User: A tyrosine on a strand of the target lies amid the binder's starting contacts. The target is an aldehyde-activating protein from Sphingorhabdus, possibly one domain of it: MKASCQCGQLHVTVPGPTSSIVVCHCIACQKRTGSPFGEAAYYPHDQVNIEGASKQFTRPTDLGGTFDQFFCEECGTTVFMRGTKNPDVTGIPIGLFDDAHMMQPIRSVWEDRRHPWVEISTATQHFPRARVD

The starting design is an 86-residue minibinder: GFENILEAESAVDFIFKFVDEMGSPNAATKMVDAYKNNPEFRKKLEELAKKSPKSKNMQELLEALKEGDEKKAKEKLDDLADFPAQ

Backbone model:
Amino acid sequence: MKASCQCGQLHVTVPGPTSSIVVCHCIACQKRTGSPFGEAAYYPHDQVNIEGASKQFTRPTDLGGTFDQFFCEECGTTVFMRGTKNPDVTGIPIGLFDDAHMMQPIRSVWEDRRHPWVEISTATQHFPRARVD
Amino acid sequence: GFENILEAESAVDFIFKFVDEMGSPNAATKMVDAYKNNPEFRKKLEELAKKSPKSKNMQELLEALKEGDEKKAKEKLDDLADFPAQ
Repeated sequence: MKASCQCGQLHVTVPGPTSSIVVCHCIACQKRTGSPFGEAAYYPHDQVNIEGASKQFTRPTDLGGTFDQFFCEECGTTVFMRGTKNPDVTGIPIGLFDDAHMMQPIRSVWEDRRHPWVEISTATQHFPRARVD
Repeated sequence: GFENILEAESAVDFIFKFVDEMGSPNAATKMVDAYKNNPEFRKKLEELAKKSPKSKNMQELLEALKEGDEKKAKEKLDDLADFPAQ
């Protein structure tokens, strides 16, 4: 399966669909996407083949560590993400996949920031913030 | 019991499926219990961990499960399950 930036220069290839899908309503994910929420698929780092030139933006997270966003130098699309708390996985925004309809979200996090008109019908786990307790 | 979880194709998928089905806050306790008492669960987790030998969090989770160390298991499970929430 292939996911790409708007211009196609930066792209990633993965083995296939996954159920490791998260919707995040936090303000950082809303700002990153320009949308009411973000949705990403998470793959083991070794399963993600990356081609093209990217630039990195790094921010701290509320749970410690950093969150790294990698975007296309030409068109600005964020194509993959990594975090220092779980360096073994790579997150890929679902909307960048050519066949994203095959990947339904299971977990919905930071629902304290969820807009009241947004409902994630396929999510079975809901969290006010990150994982509670 | 673990039919959906045992269909996992990666360590990431296994962790997400387990947490989804077991729920917080007791997911770590349930994983320690499942590892101890269910050979099929244990075998599958060990197989997936072998496919991720460079995953420090996954290897440390496996070690905690072998020791029955619920506190360490919770710390590693939280790191594995919450990426990147914020």

How do they meet?

Advisor: Binder Val12 and Phe16 in helix 2, and Phe83 and Pro84 in the tail, gather around that tyrosine, target Tyr42. All structures and binding outcomes here are computational predictions, not measurements. Each binder mutant is built on and compared with the incumbent, the best design so far, and replaces it only if the modelled interaction gets stronger.

User: What do S10F and K54T do?

Advisor: The modelled interaction gets weaker. Both are loop positions: Ser10 rests against target Pro44, and Lys54 grazes target Asp88. The mutant has no reliable placement, so contacts cannot explain the loss.

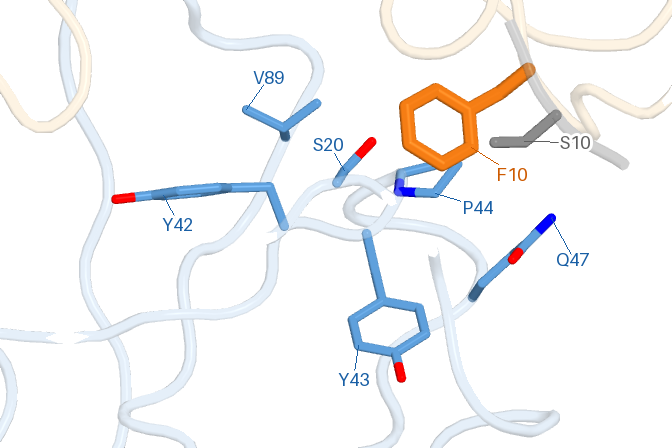
S10F near target Tyr42 and Pro44, with the old side chain gray, the new one orange and target residues blue. Here and below, any dashes link polar atoms that lie close in one sampled model; a bond that most other predictions lack is treated as absent in the text.

User: And D13Q, F16D and A85V?

Advisor: They strengthen the modelled interaction and give a new incumbent, in a shifted pose. Phe16 lay against target Ser20, Val22 and Tyr42; Asp16 instead hydrogen-bonds to Ser20 and forms salt bridges with target Arg107 and Arg131. In the tail, Ala85 hardly reached target Cys26, whereas Val85 nestles against target Val22, Cys24 and Tyr42. Gln13 gives up a hydrogen bond to target Ser19. Charge pairing and hydrophobic filling may both help, but neither is isolated.

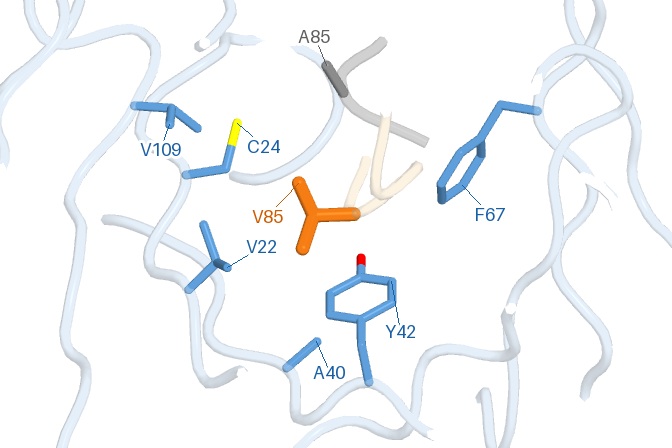
A85V by target Val22, Cys24 and Tyr42, with the old binder overlaid on the new pose.

User: What about D16Q, D20S and Q86V?

Advisor: The modelled interaction weakens, and the pose moves. Neutral Gln16 loses both salt bridges, a plausible cost. Ser20 in binder helix 2 gains a hydrogen bond to target Ser19, and terminal Val86 adds contacts with target Asp62, Leu63 and Trp110, evidently without compensating.

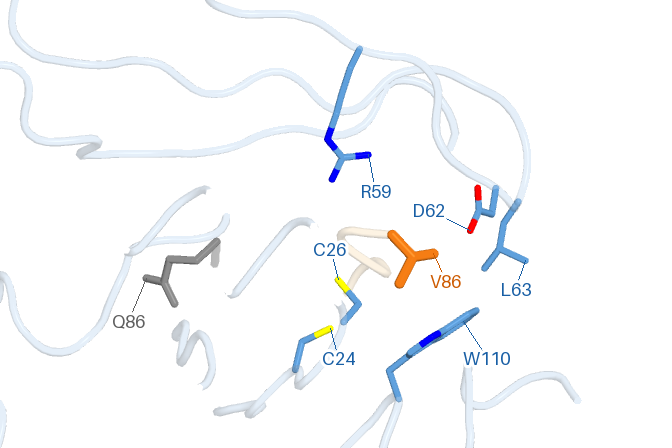
Q86V by target Leu63 and Trp110, with the old binder overlaid on the new pose.

User: V19A with Q86L?

Advisor: The modelled interaction becomes much weaker. In the incumbent, Val19 of helix 2 leans on target Arg131, and Gln86 on target Cys26. Without a dependable pose, the cause is unclear.

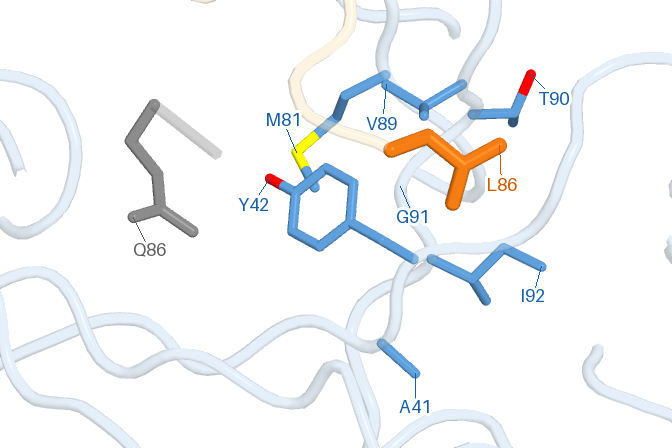
Q86L overlaid on the earlier pose, with target Tyr42 and Val89.

User: How do D20N and V85A fare?

Advisor: They leave the modelled interaction far weaker, with no trustworthy pose. Asp20 only skims the target, so I suspect the smaller Ala85, which would underfill the hydrophobic patch Val85 covers.

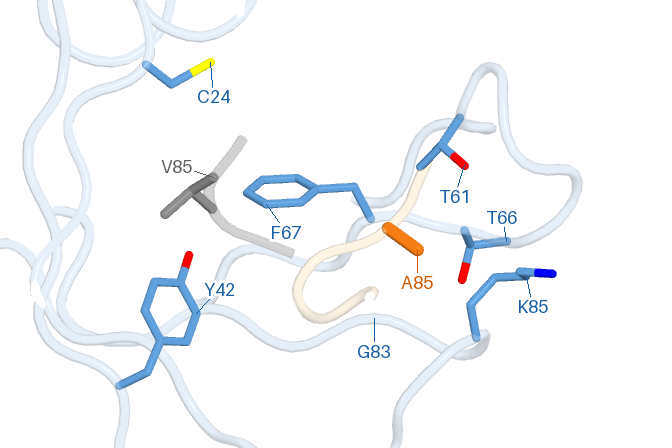
V85A overlaid on the earlier pose, with target Cys24 and Tyr42.

User: D16F and V19I?

Advisor: The modelled interaction weakens sharply, and placement is uncertain. Restoring Phe16 removes the charge facing the target's arginines, though the bulkier Ile19 could also contribute.

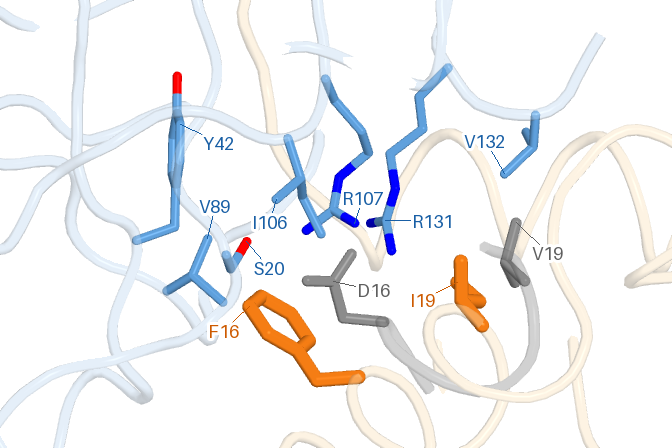
D16F and V19I with target Arg107 and Arg131.

User: What happens with D79H, P84A and Q86R?

Advisor: A much weaker modelled interaction results, with no settled pose. Asp79 in helix 6 pairs with target Lys85, while Pro84 fits among target Tyr42, Phe67 and Val89. Losing that charge or that rigid ring could matter, as could placing a positive charge at position 86.

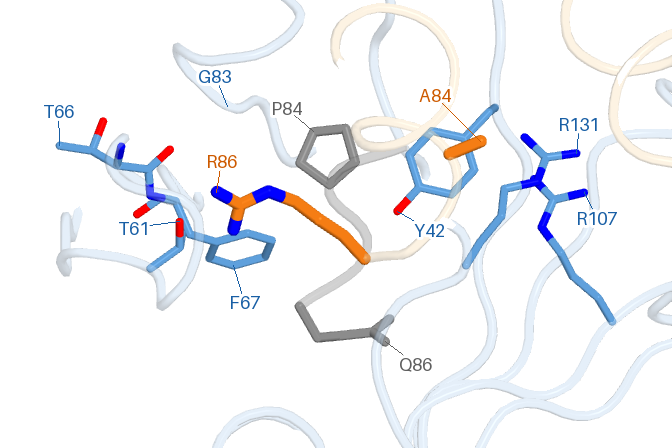
Q86R and P84A overlaid on the earlier pose, with target Tyr42 and Phe67.

User: D16W and D20T?

Advisor: These greatly weaken the modelled interaction. No credible pose emerges, but both changes strip negative charge from beside target Arg131, and tryptophan adds considerable bulk.

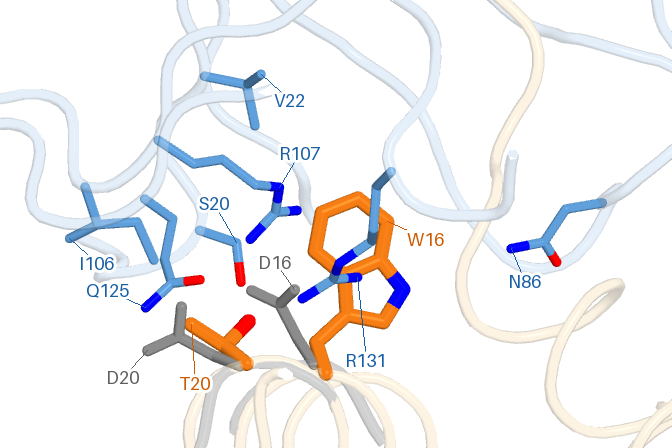
D16W and D20T overlaid on the earlier pose, with target Arg107 and Arg131.

User: V12L, D16Q and S24E?

Advisor: The modelled interaction is far weaker, and the binder cannot be placed reliably. Besides removing Asp16, the mutant enlarges Val12, which sits against target Pro44 and Val89. It also replaces Ser24 in helix 3, which hydrogen-bonds to the target's Arg131 backbone. Their effects cannot be separated.

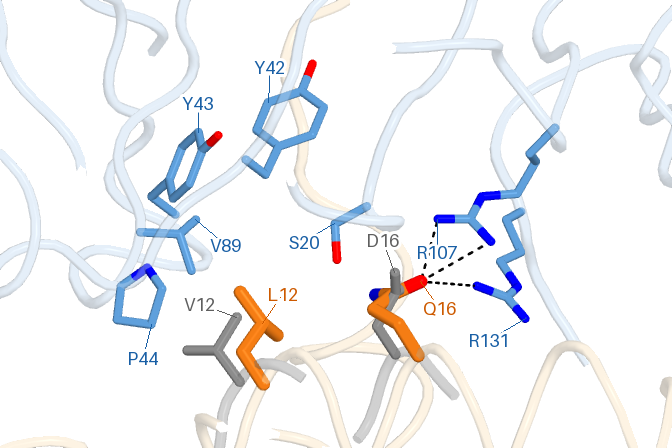
V12L and D16Q with target Pro44, Val89 and Arg107.

User: What of D79E, P84I and Q86I?

Advisor: They make the modelled interaction much weaker, leaving the pose unresolved. Glu79 keeps the charge that pairs with target Lys85, so suspicion falls on its extra length or on the branched isoleucines reshaping the tail.

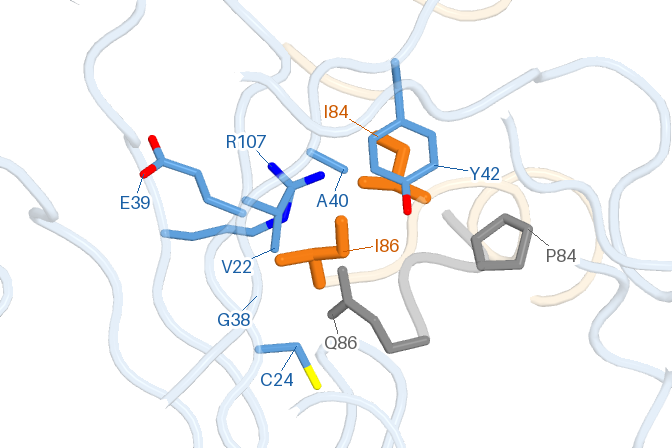
P84I and Q86I overlaid on the earlier pose, with target Val22, Cys24 and Tyr42.

User: S10N and D82N?

Advisor: The modelled interaction gets stronger, and this mutant becomes the incumbent. Asn10 settles against target Pro44, which Ser10 only brushed. In the tail, Asp82 lay against target Lys85; Asn82 contacts target Leu63 and Val132 and hydrogen-bonds to the backbone of target Arg131 and Val132. An amide can donate hydrogen bonds where a carboxylate cannot, which may explain part of the pair's gain.

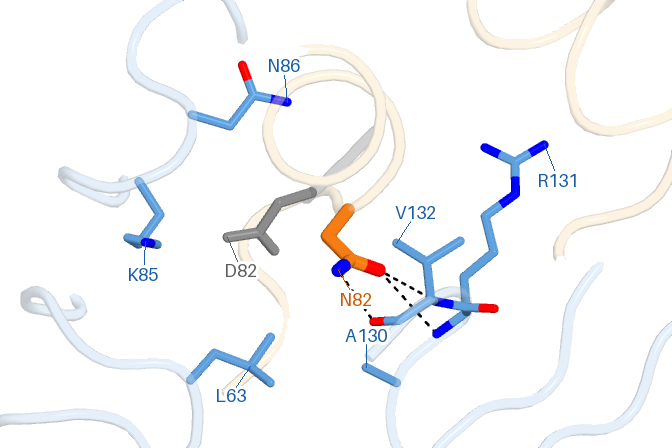
D82N with target Leu63, Arg131 and Val132.

User: V19A and D78T?

Advisor: The modelled interaction is essentially unchanged, so the incumbent stays. Ala19 still touches target Arg131, and Thr78 in helix 6 touches target Val132 as Asp78 did. This tolerance hints that Q86L drove the earlier loss with V19A, although the background differs.

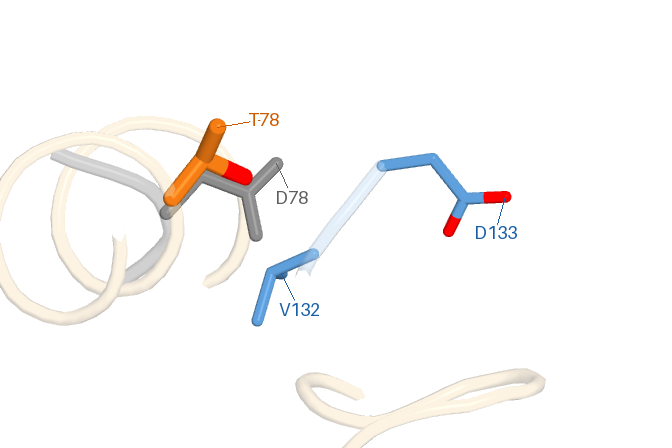
D78T beside target Val132 and Asp133.

User: V19I and F83L?

Advisor: Here the modelled interaction is weaker. Ile19 keeps the contact with target Arg131. Leu83 retains target Tyr42 and Val89 but trades target Ser20 for Val22. An aromatic ring may fit beside the tyrosine better, though Ile19 could share responsibility.

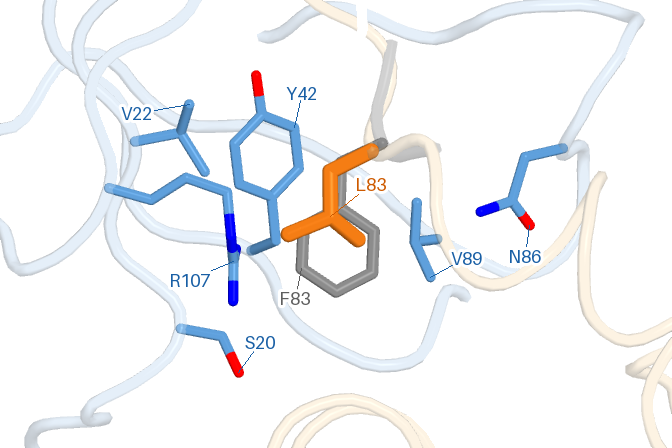
F83L with target Val22, Tyr42 and Val89.

User: D20W with S55H?

Advisor: That pair weakens the modelled interaction considerably. Asp20 and loop residue Ser55 hydrogen-bond to target Gln125 and Asp88, respectively. Trp20 and His55 merely rest against those partners, with His55 also reaching target Pro44. New backbone hydrogen bonds to Asp88 appear, so the contacts do not readily explain so large a loss.

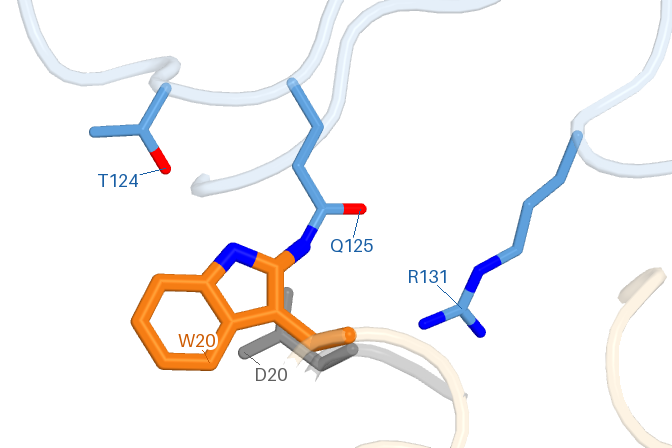
D20W beside target Gln125 and Arg131.

User: D16Y and V19I?

Advisor: With these, the modelled interaction is much weaker, and there is no convincing pose. Ile19 is compatible with a pose alongside Leu83, which points toward Tyr16: its hydroxyl cannot replace aspartate's salt bridges.

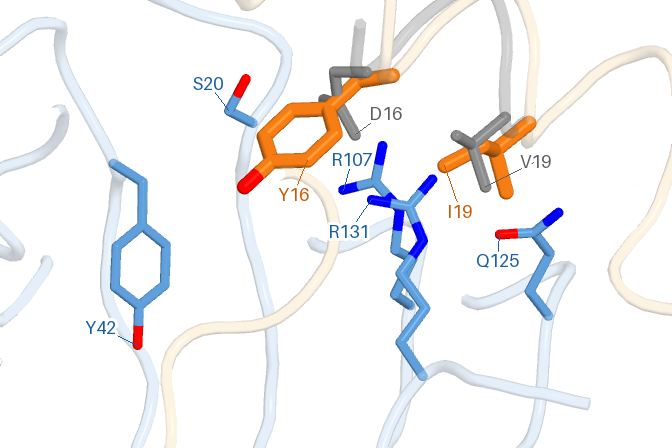
D16Y and V19I with target Ser20, Arg107 and Arg131.

User: D20L, D79T and N82Q?

Advisor: The modelled interaction gets far weaker. Thr79 loses the salt bridge to target Lys85. The longer Gln82 lies against that lysine, abandoning the hydrogen bonds to the target's Arg131 and Val132 backbone. Leu20 still meets target Gln125, but can hydrogen-bond only through its backbone. Any of these could contribute.

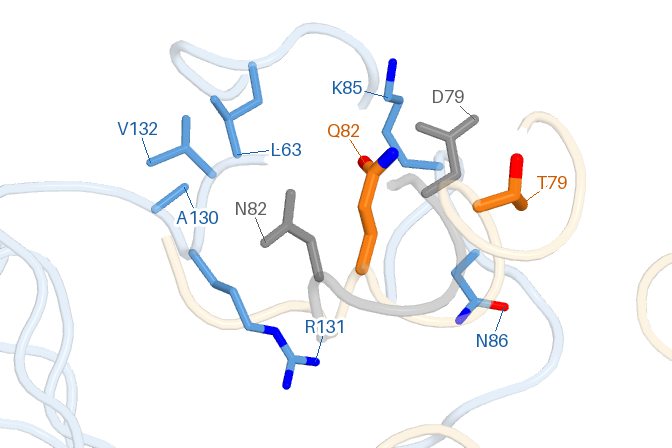
N82Q and D79T with target Lys85, Arg131 and Val132.

User: S24P and S55A?

Advisor: Together they strengthen the modelled interaction and are carried forward. Pro24 exchanges serine's hydrogen bond for packing against target Phe127 and Arg131. Ala55 likewise swaps its hydrogen bond for packing against target Asp88, while the backbone of binder Lys56, Asn57 and Met58 hydrogen-bonds to that aspartate. Similar backbone bonds appear in mutants predicted to be weaker, so they alone probably do not explain the gain.

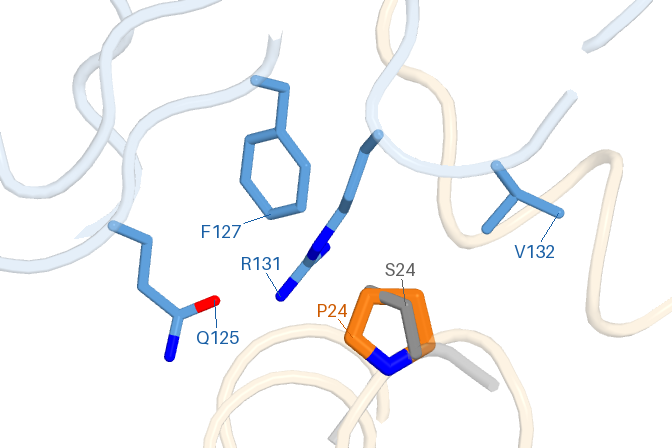
S24P beside target Phe127 and Arg131.

User: Which design comes out best?

Advisor: This incumbent, carrying S10N, D13Q, F16D, S24P, S55A, D82N and A85V. Its modelled interaction is far stronger than the start's, and its interface is predicted with confidence. Its sequence is: GFENILEAENAVQFIDKFVDEMGPPNAATKMVDAYKNNPEFRKKLEELAKKSPKAKNMQELLEALKEGDEKKAKEKLDDLANFPVQ

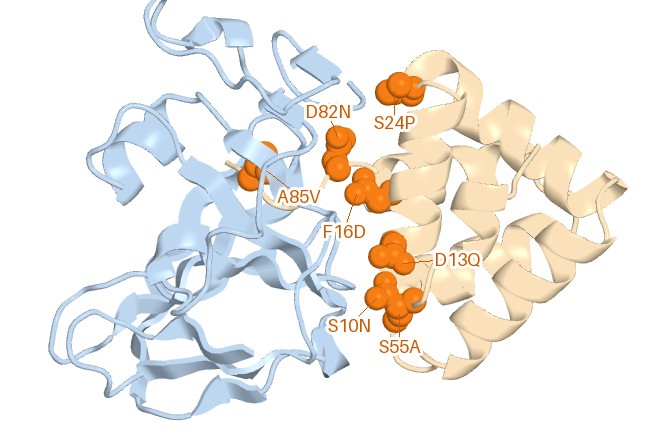
The final complex, with the target pale blue, the binder pale orange and side chains that differ from the start as orange spheres.

User: What does this target want from a binder?

Advisor: The predictions favor a hydrophobic tail framed by well-placed polar groups. Binder Phe83, Pro84 and Val85 cover the patch around target Tyr42, with Val12 nearby. Asp16 supplies negative charge to target Arg107 and Arg131, as Asp79 does to target Lys85. Asn82 offers a short amide to the target backbone, while compact Pro24 and Ala55 suit target Phe127 and Asp88. Positions 19 and 78 appear tolerant of alanine and threonine.

They disfavor neutral or aromatic replacements for Asp16, bulk at 20 and 55, lengthening Asn82, shrinking Val85, and replacing Phe83, Pro84 or Gln86. Because the changes come in groups, each preference remains an inference.